Interviewer: A bulky tryptophan sits in a strand near the end of our target, a fimbrial protein from Enterobacteriaceae. We start with that protein and a 63-residue minibinder.

Target: MRSRGKYLLIAVAALSSLSTHVALADDECQLSFTTSGISFGLLKQNDVVEAKKGWNQMPSREINVNVNCQDSQPVALFIQGRAGEKGRFYFGDNSGLAVRVSNMVVDGKSYAFSKTVDRTHFTPSGESQESLLLRNNDGIIAVDNQAPVSGSHMSFTMKLTPVLNDRQFSYSTDITTLESDLMWEVLTQQ

Starting binder: MRSRVFVFFRLRVTIAYVYGPDGPVAILTLDYEVTVFSTDRRGRRRRRRRRVRETFVLRRLRR

Computed backbone of the complex, before any changes:
């Protein structure tokens, strides 16, 4: 985007007020991320992580997820990646990536999570919890008394924890690179 | 139609051995990259990317 200056923002606002009835794109949700501000750079230069037998858990990275919708409505998020072992995502060479969500807030109020497999009605598929460990293809919703919560602003914390297999440390000769890709999809009922 | 937003999140760990005062240690580098696909009010697609790199030292390999 090459637009700059406050005059362009003012012009866009004026044009928006003239064409409200064709704004079907204004019903879309926007997804954004803000990092927790945790940095391991300088603070980790002298840190020592001891390997445990079997699995070596790295420090977690917390990322705040924000969903902003034009209208108040129920929202579900589905996470996609490559499935791994022990309820984790694949992270190369039999290592895993644990994904946990917590701190659900909708329109300024805290709610519990529930999983859902229902991409149409977002029916809860289990007990509500304050925190959930996610697997590939899991859907999540905010719930109040086992019913989906509607809102226009939703936020929660995503905690990412790489868990490395012992084999990464037994016969490494050079540089080893492990990788995982995650995709979030936001759905509404409209 | 329902609204859809896709965010691609890539995590990478690189493991390299270096020699320290007490013998070889593993250096672990965590990189993550977030790519957000969005559309501005004119319908133009945008791609925003942020990369973070973090380093850890694994002092003792399991033996």
């Amino acid at each position: 985007m090459r637009s700059r200056g406050k005059y362009l923002l003012i012009a866009v606002a004026a044009l928006s007020s003239l064409s409200t009835h064709v704004a079907l794109a204004d019903d879309e949700c926007q997804l954004s991320f803000t990092t927790s501000g945790i940095s391991f750079g300088l603070l980790k230069q002298n840190d020592v992580v001891e390997a445990k037998k079997g699995w070596n858990q790295m420090p977690s990275r917390e990322i705040n997820v924000n969903v902003n919708c034009q209208d108040s409505q129920p929202v579900a998020l589905f996470i996609q990646g490559r499935a791994g072992e022990k309820g984790r995502f694949y992270f190369g060479d039999n290592s895993g990536l644990a994904v946990r969500v917590s701190n659900m807030v909708v329109d300024g109020k805290s709610y519990a999570f529930s999983k859902t497999v229902d991409r149409t009605h977002f029916t809860p598929s289990g007990e509500s919890q304050e925190s959930l460990l996610l697997r590939n293809n899991d859907g999540i919703i905010a719930v109040d008394n086992q019913a989906p919560v509607s809102g226009s602003h939703m936020s929660f914390t995503m905690k990412l924890t790489p868990v490395l297999n012992d084999r990464q440390f037994s016969y490494s000769t050079d540089i080893t690179t492990l990788e995982s890709d995650l995709m979030w999809e936001v759905l509404t009922q409209q | 139609m329902r609204s859809r937003v896709f965010v691609f999140f890539r995590l990478r760990v690189t493991i390299a051995y270096v020699y320290g005062p007490d013998g070889p240690v593993a250096i672990l580098t965590l990189d993550y990259e977030v790519t957000v696909f969005s559309t501005d009010r004119r319908g133009r697609r945008r791609r925003r990317r942020r990369r973070v790199r973090e380093t850890f030292v694994l002092r003792r390999l399991r033996r």

What kind of evidence do we have?

Designer: Every structure and outcome here is computed, and none is measured in an assay. Each round changes the template, meaning the best binder so far. The starting design has no reliably predicted position on the target.

Interviewer: Would V5I/L61P bind less well than the template?

Designer: No, it is predicted to bind about as well. Ile5 enlarges a first-strand side chain and Pro61 stiffens the tail, but the binder still finds no dependable placement. The template stays.

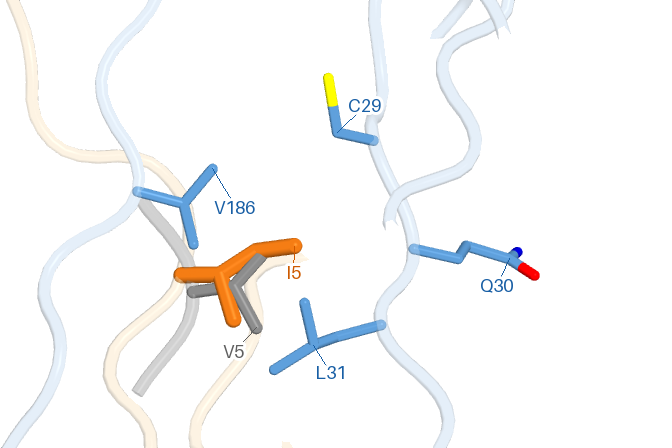
V5I near target Cys29, Gln30, Leu31 and Val186, with the old side chain gray, the new one orange and the target blue. Only one of the repeated predictions is pictured each time, with dashes for its possible hydrogen bonds; the text counts only contacts that most of the models share.

Interviewer: V13L/R50T: good idea or bad idea for binding?

Designer: Neither, really. Predicted binding holds steady, so neither change is kept. Contacts do emerge: Leu13, in the first strand, rests against target Phe91 and Leu164 and makes a backbone hydrogen bond with Leu178. Thr50, in the third strand, has no consistent partner.

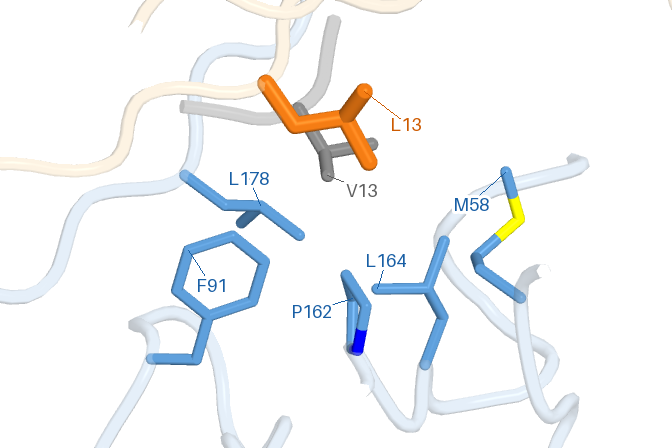
V13L with target Phe91, Pro162, Leu164 and Leu178.

Interviewer: How does Y32L/R62P fare?

Designer: About equally, by prediction. Leu32, in the second strand, finds a hydrophobic partner in target Ile63, while Pro62 in the tail only grazes Gln45. The template is unchanged.

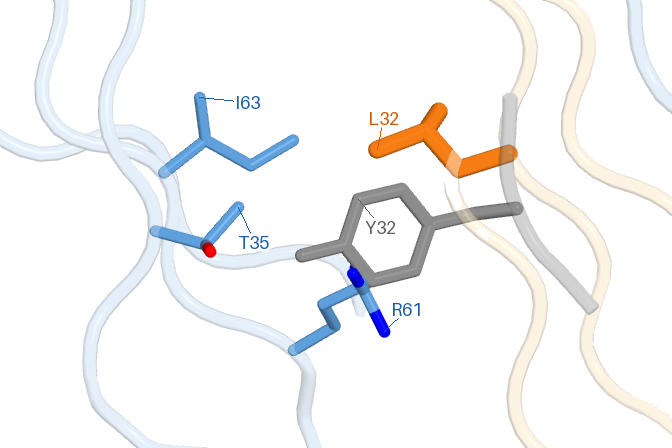
Y32L with target Thr35, Arg61 and Ile63.

Interviewer: I only have budget for improvements. Does R4N/F6M/R12Y/L28Q qualify?

Designer: It doesn't; predicted binding goes down. The first strand gives up positive charges and a phenylalanine, and the second trades leucine for a polar residue. Neither design docks convincingly, so contacts cannot explain the drop.

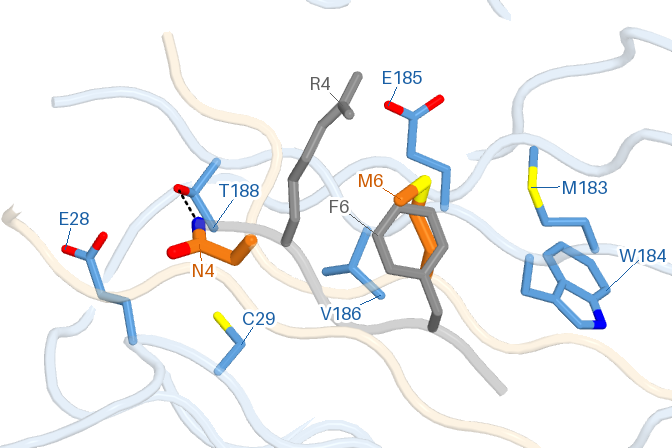
R4N and F6M near target Met183, Trp184, Glu185 and Val186.

Interviewer: Would Y17P/R60L weaken binding?

Designer: No, it is predicted to bind better, and it becomes the template. The binder now has a defined placement. Pro17, in the first strand, lies against the target loop at Ser172, Thr173 and Asp174, and Leu60 in the tail meets Phe169. Leucine plausibly suits that aromatic ring better than a charged arginine does, but the credit belongs to the pair.

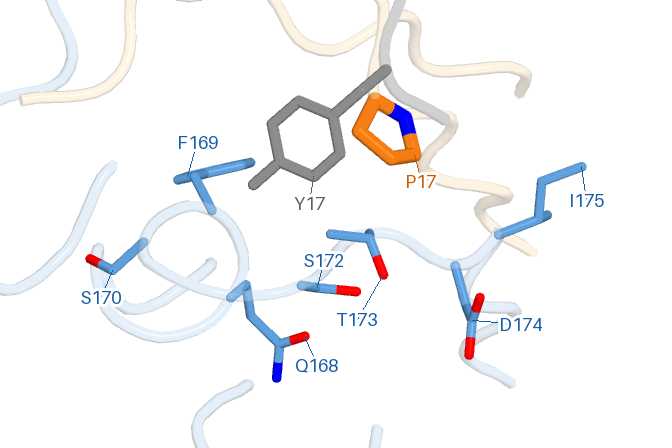
Y17P with target Phe169, Ser172, Thr173 and Asp174.

Interviewer: Is V13L/Y32L a good idea or a bad one?

Designer: A good one: predicted affinity rises, and both carry forward. Leu13 keeps valine's contacts with target Phe91, Pro162 and Leu178, and its extra length reaches Leu164. Position 32 leaves the polar Thr35 and Arg61 for Ile63. Both seem to improve the hydrophobic match. Each appears in an earlier round with no gain, so they may need each other or a template that already docks.

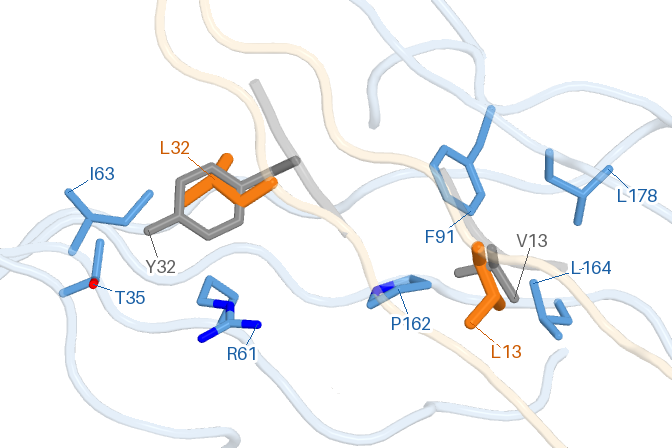
V13L and Y32L with target Ile63, Phe91, Pro162 and Leu164.

Interviewer: How does V5I/V34I compare with the template?

Designer: It fares about equally in the prediction and is not kept. Ile5 extends valine's packing from target Leu31 to Cys29, Gln30 and Val186. Ile34, in the second strand, meets Phe33 just as valine does. Meanwhile binder Arg4 loses its salt bridge to target Glu185, which may offset the added packing.

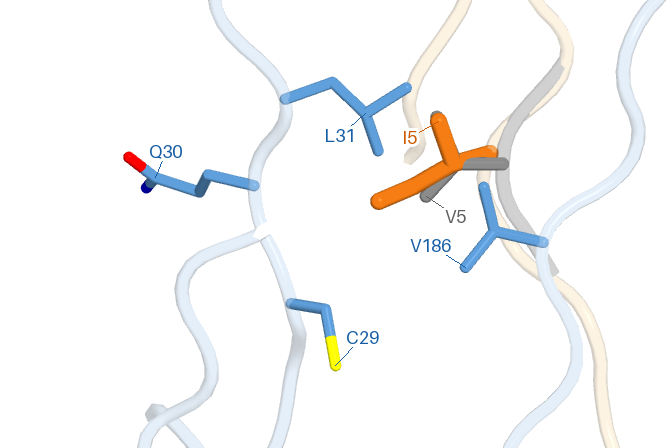
V5I with target Cys29, Gln30, Leu31 and Val186.

Interviewer: Does L11K/I15F earn a place in the budget?

Designer: No, predicted binding falls steeply, and the binder no longer docks reliably. In the template, Leu11 sits against target Phe91, Leu97 and Leu160, and the backbones of Leu11 and Ile15 pair with Ser180 and Thr176. Burying lysine's charge among those oily side chains is probably costly, though the bulkier Phe15 could contribute too.

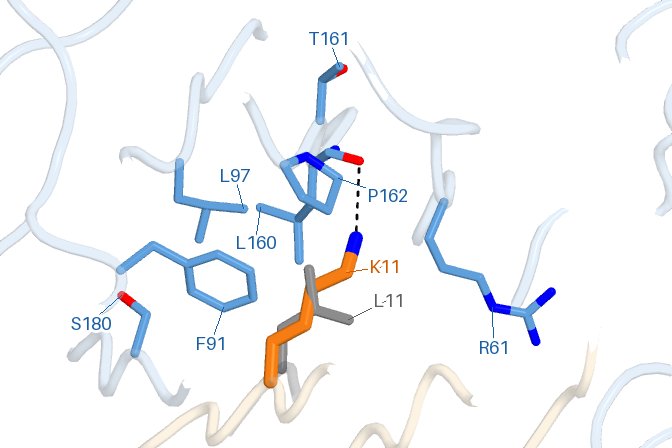
L11K with target Phe91, Leu97, Leu160 and Ser180.

Interviewer: Would Y19Q/L28E bind less well than the template?

Designer: Yes, the model has it binding less well. Tyr19 only brushes target Ser172, as Leu28 does Met58, and their polar replacements find no lasting partner. Such faint contacts explain little. The effect may be indirect, since binder Phe56 also loses target Ile38.

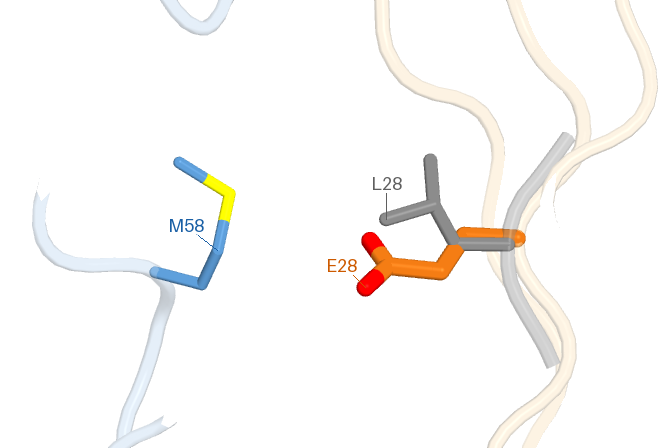
L28E beside target Met58.

Interviewer: V7Y/L58A/R59I/R62S: good or bad for binding?

Designer: Bad; predicted binding drops sharply and the placement becomes uncertain. In the template, Val7 fits against target Leu31 and Phe33 and pairs its backbone with our tryptophan, Trp184. Tyrosine may be too large there. But Leu58 also rests on target Val49, Arg59 bonds to the backbone of Asp47 and Val49, and Arg62 to that of Ser170, so I cannot single out a cause.

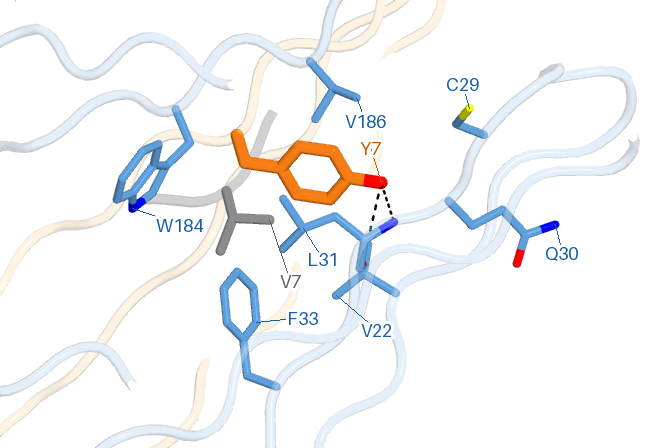
V7Y with target Leu31, Phe33, Trp184 and Val186.

Interviewer: Briefly, how does S3A/L60R fare?

Designer: It is predicted to fare worse. Ala3, in the opening loop, settles against target Glu28, which serine only skims. Arg60 gives up leucine's hold on Phe169. The binder shifts, and its third strand loses backbone bonds to target Asn46 and Asp47. That suggests Leu60 helps anchor this end, although it is not changed alone.

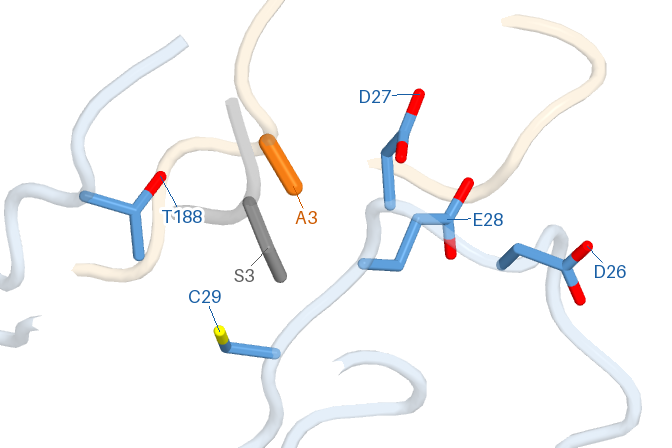
S3A with target Asp26, Asp27, Glu28 and Thr188.

Interviewer: Does S3P/R4L/F9V/L61P qualify for my budget?

Designer: It qualifies; predicted binding goes up, and this is the new template. Yet the changed residues mostly shed contacts. Pro3 just brushes target Val186. Leu4 loses the Glu185 salt bridge but escapes the like charge of Arg119. Val9 keeps its backbone bond to Leu182 while giving up phenylalanine's packing on Phe33, Ile63, Met158 and Trp184. Pro61 rests on Val49 in place of bonding to its backbone.

Elsewhere, binder Leu11 gains target Pro162, Ala26 gains Phe169, and Val52 gains Arg61. Perhaps a smaller residue at 9 lets the surrounding strands seat better.

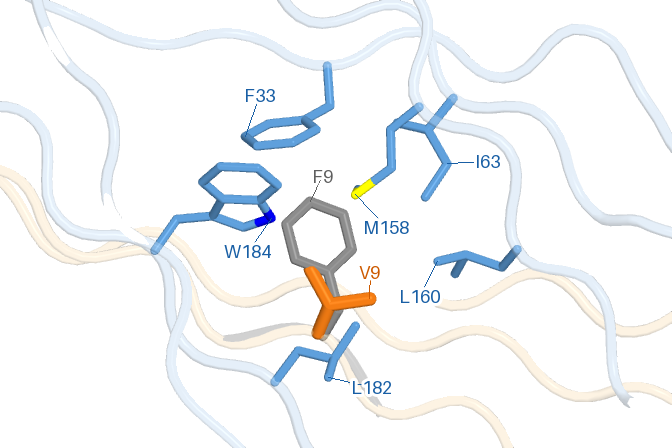
F9V with target Phe33, Ile63, Met158 and Trp184.

Interviewer: Would L4R/V5I bind less well?

Designer: No, it is expected to bind better, and both changes join the template. Arg4 restores the salt bridge to target Glu185. Ile5 spreads from Leu31 onto Cys29, Gln30 and Val186, and bonds to the Val186 backbone. Unlike in the V5I/V34I round, the wider packing and the salt bridge coexist, which may explain the gain.

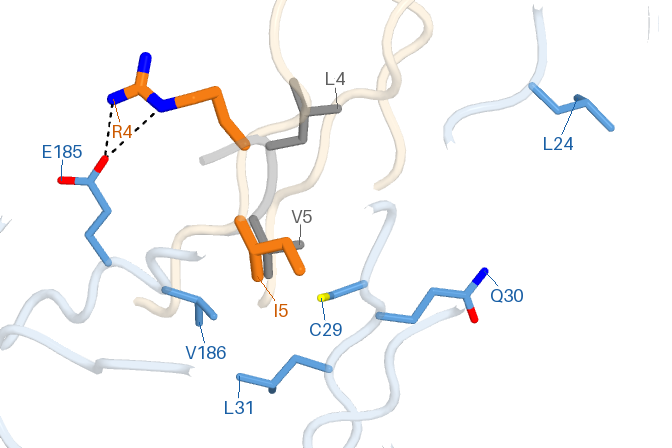
V5I and L4R with target Cys29, Leu31, Glu185 and Val186.

Interviewer: Is L11Q/L30H/L32I/F56V a good idea?

Designer: A bad one; predicted binding drops. Gln11 keeps its backbone bond but loses target Arg61, Leu160 and Pro162. His30, in the second strand, gains a hydrogen bond at Arg61 and contact with Pro162, but leaves Ile38. Ile32 retains Ile63 and adds Arg61. Val56 hardly reaches Pro59, where phenylalanine also covers Ile38 and Phe40. Lost hydrophobic packing is the likely cost.

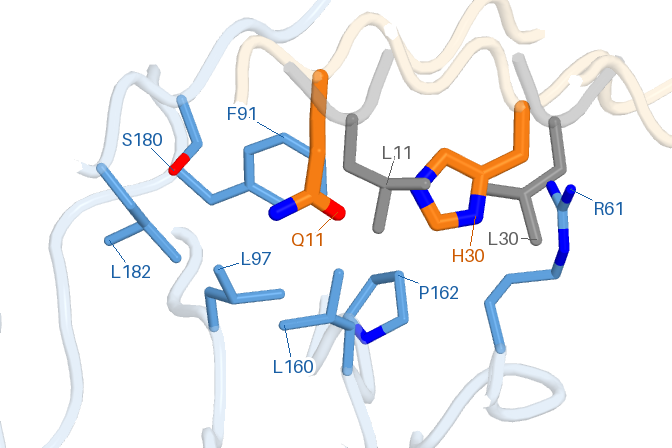
L11Q and L30H with target Arg61, Phe91, Leu160 and Pro162.

Interviewer: How would you sum up V9F/L30F?

Designer: It fares far worse in the prediction. Phe9 regains target Phe33, Ile63, Met158 and Trp184, while Phe30 moves from Ile38 and Arg61 to Pro59 and Pro162. But binder Val7 loses its packing on Trp184, Leu11 loses Pro162, and Arg4 loses its salt bridge. Earlier templates dock with Phe9, so the ring can fit, but together these rings may crowd their neighbours.

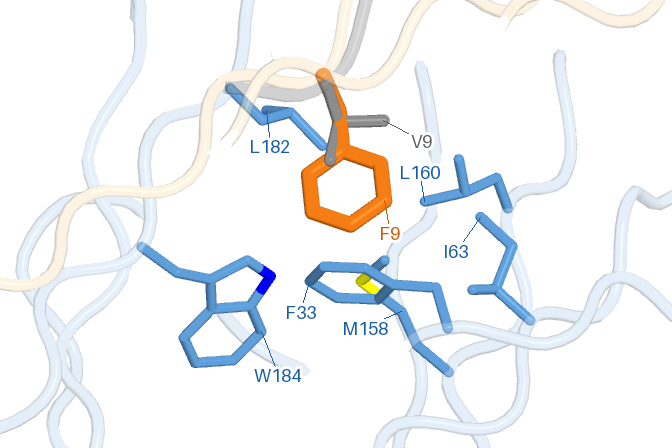
V9F with target Phe33, Ile63, Met158 and Trp184.

Interviewer: Is R2P/V9I/V34I/V57I worth the budget?

Designer: It isn't; predicted binding goes down. Ile9 adds target Met158 and Ile34 adds Ile63. However, Pro2 drops arginine's contact with Gln190, and Ile57 loses valine's backbone bonds to Gln45 and Asn46. Loosening the third strand may outweigh the extra packing.

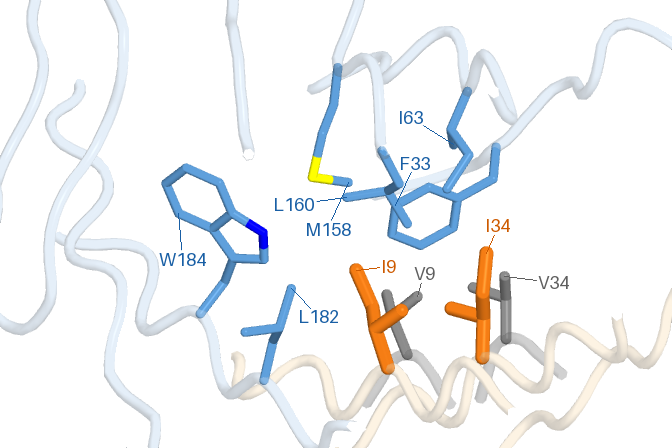
V9I and V34I with target Phe33, Ile63 and Met158.

Interviewer: Would F56L/R59A bind less well than the template?

Designer: Yes, far less well, by prediction. Leu56 keeps target Phe40 and picks up Leu43, but abandons Ile38 and Pro59. Ala59 loses arginine's packing on Asn46 and Val48, along with the backbone bonds to Asp47 and Val49. Alanine can make such bonds too, so their loss suggests this end of the strand has slipped.

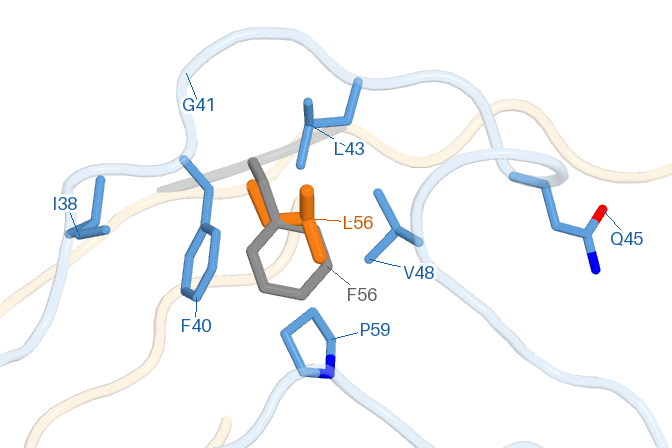
F56L with target Ile38, Phe40, Leu43 and Pro59.

Interviewer: Which design comes out best overall?

Designer: The template from the L4R/V5I round. It carries S3P/V5I/F9V/V13L/Y17P/Y32L/R60L/L61P, has a confidently modelled interface, and is predicted to bind far better than the start.

Final binder: MRPRIFVFVRLRLTIAPVYGPDGPVAILTLDLEVTVFSTDRRGRRRRRRRRVRETFVLRLPRR

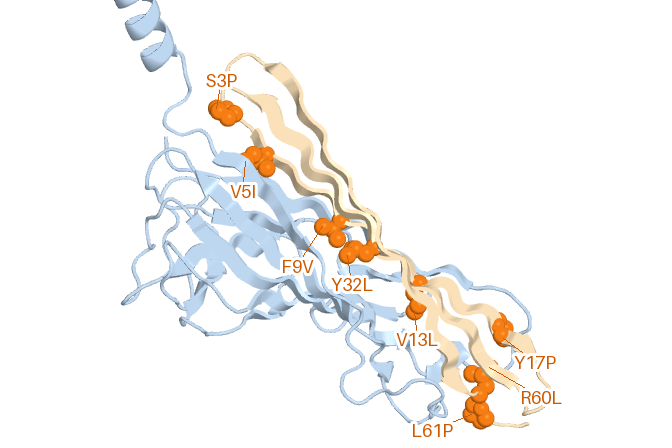
The final complex, with the target pale blue, the binder pale orange and side chains that differ from the start as orange spheres.

Interviewer: So what does this target want from a binder?

Designer: The predictions favor a strand that pairs its backbone along the target from Thr176 to Val186, through binder positions 5, 7, 9, 11, 13 and 15. These want aliphatic side chains: Ile5 and Val7 by target Leu31, a small Val9, Leu11 and Leu13 against the patch around Phe91, and Ile15 by Phe169. Between them, binder Arg4, Arg10 and Arg12 suit the acidic Glu185, Asp181 and Glu179.

Beyond that strand, they favor Pro17 against the target's Thr173 loop, Leu30 on Ile38, Leu32 on Ile63, an aromatic Phe56 across Ile38, Phe40 and Pro59, and Leu60 on Phe169. Binder Val57 and Arg59 provide another backbone anchor along the loop from Gln45 to Val49.

They disfavor designs with polar or charged residues at binder positions 11, 28 or 60, added rings at 7, 9, 15 or 30, or smaller side chains at 56 and 59. Those changes all come in groups, so each warning is an inference. Above all, the predictions favor added packing only when the backbone pairing and neighbouring contacts largely survive it.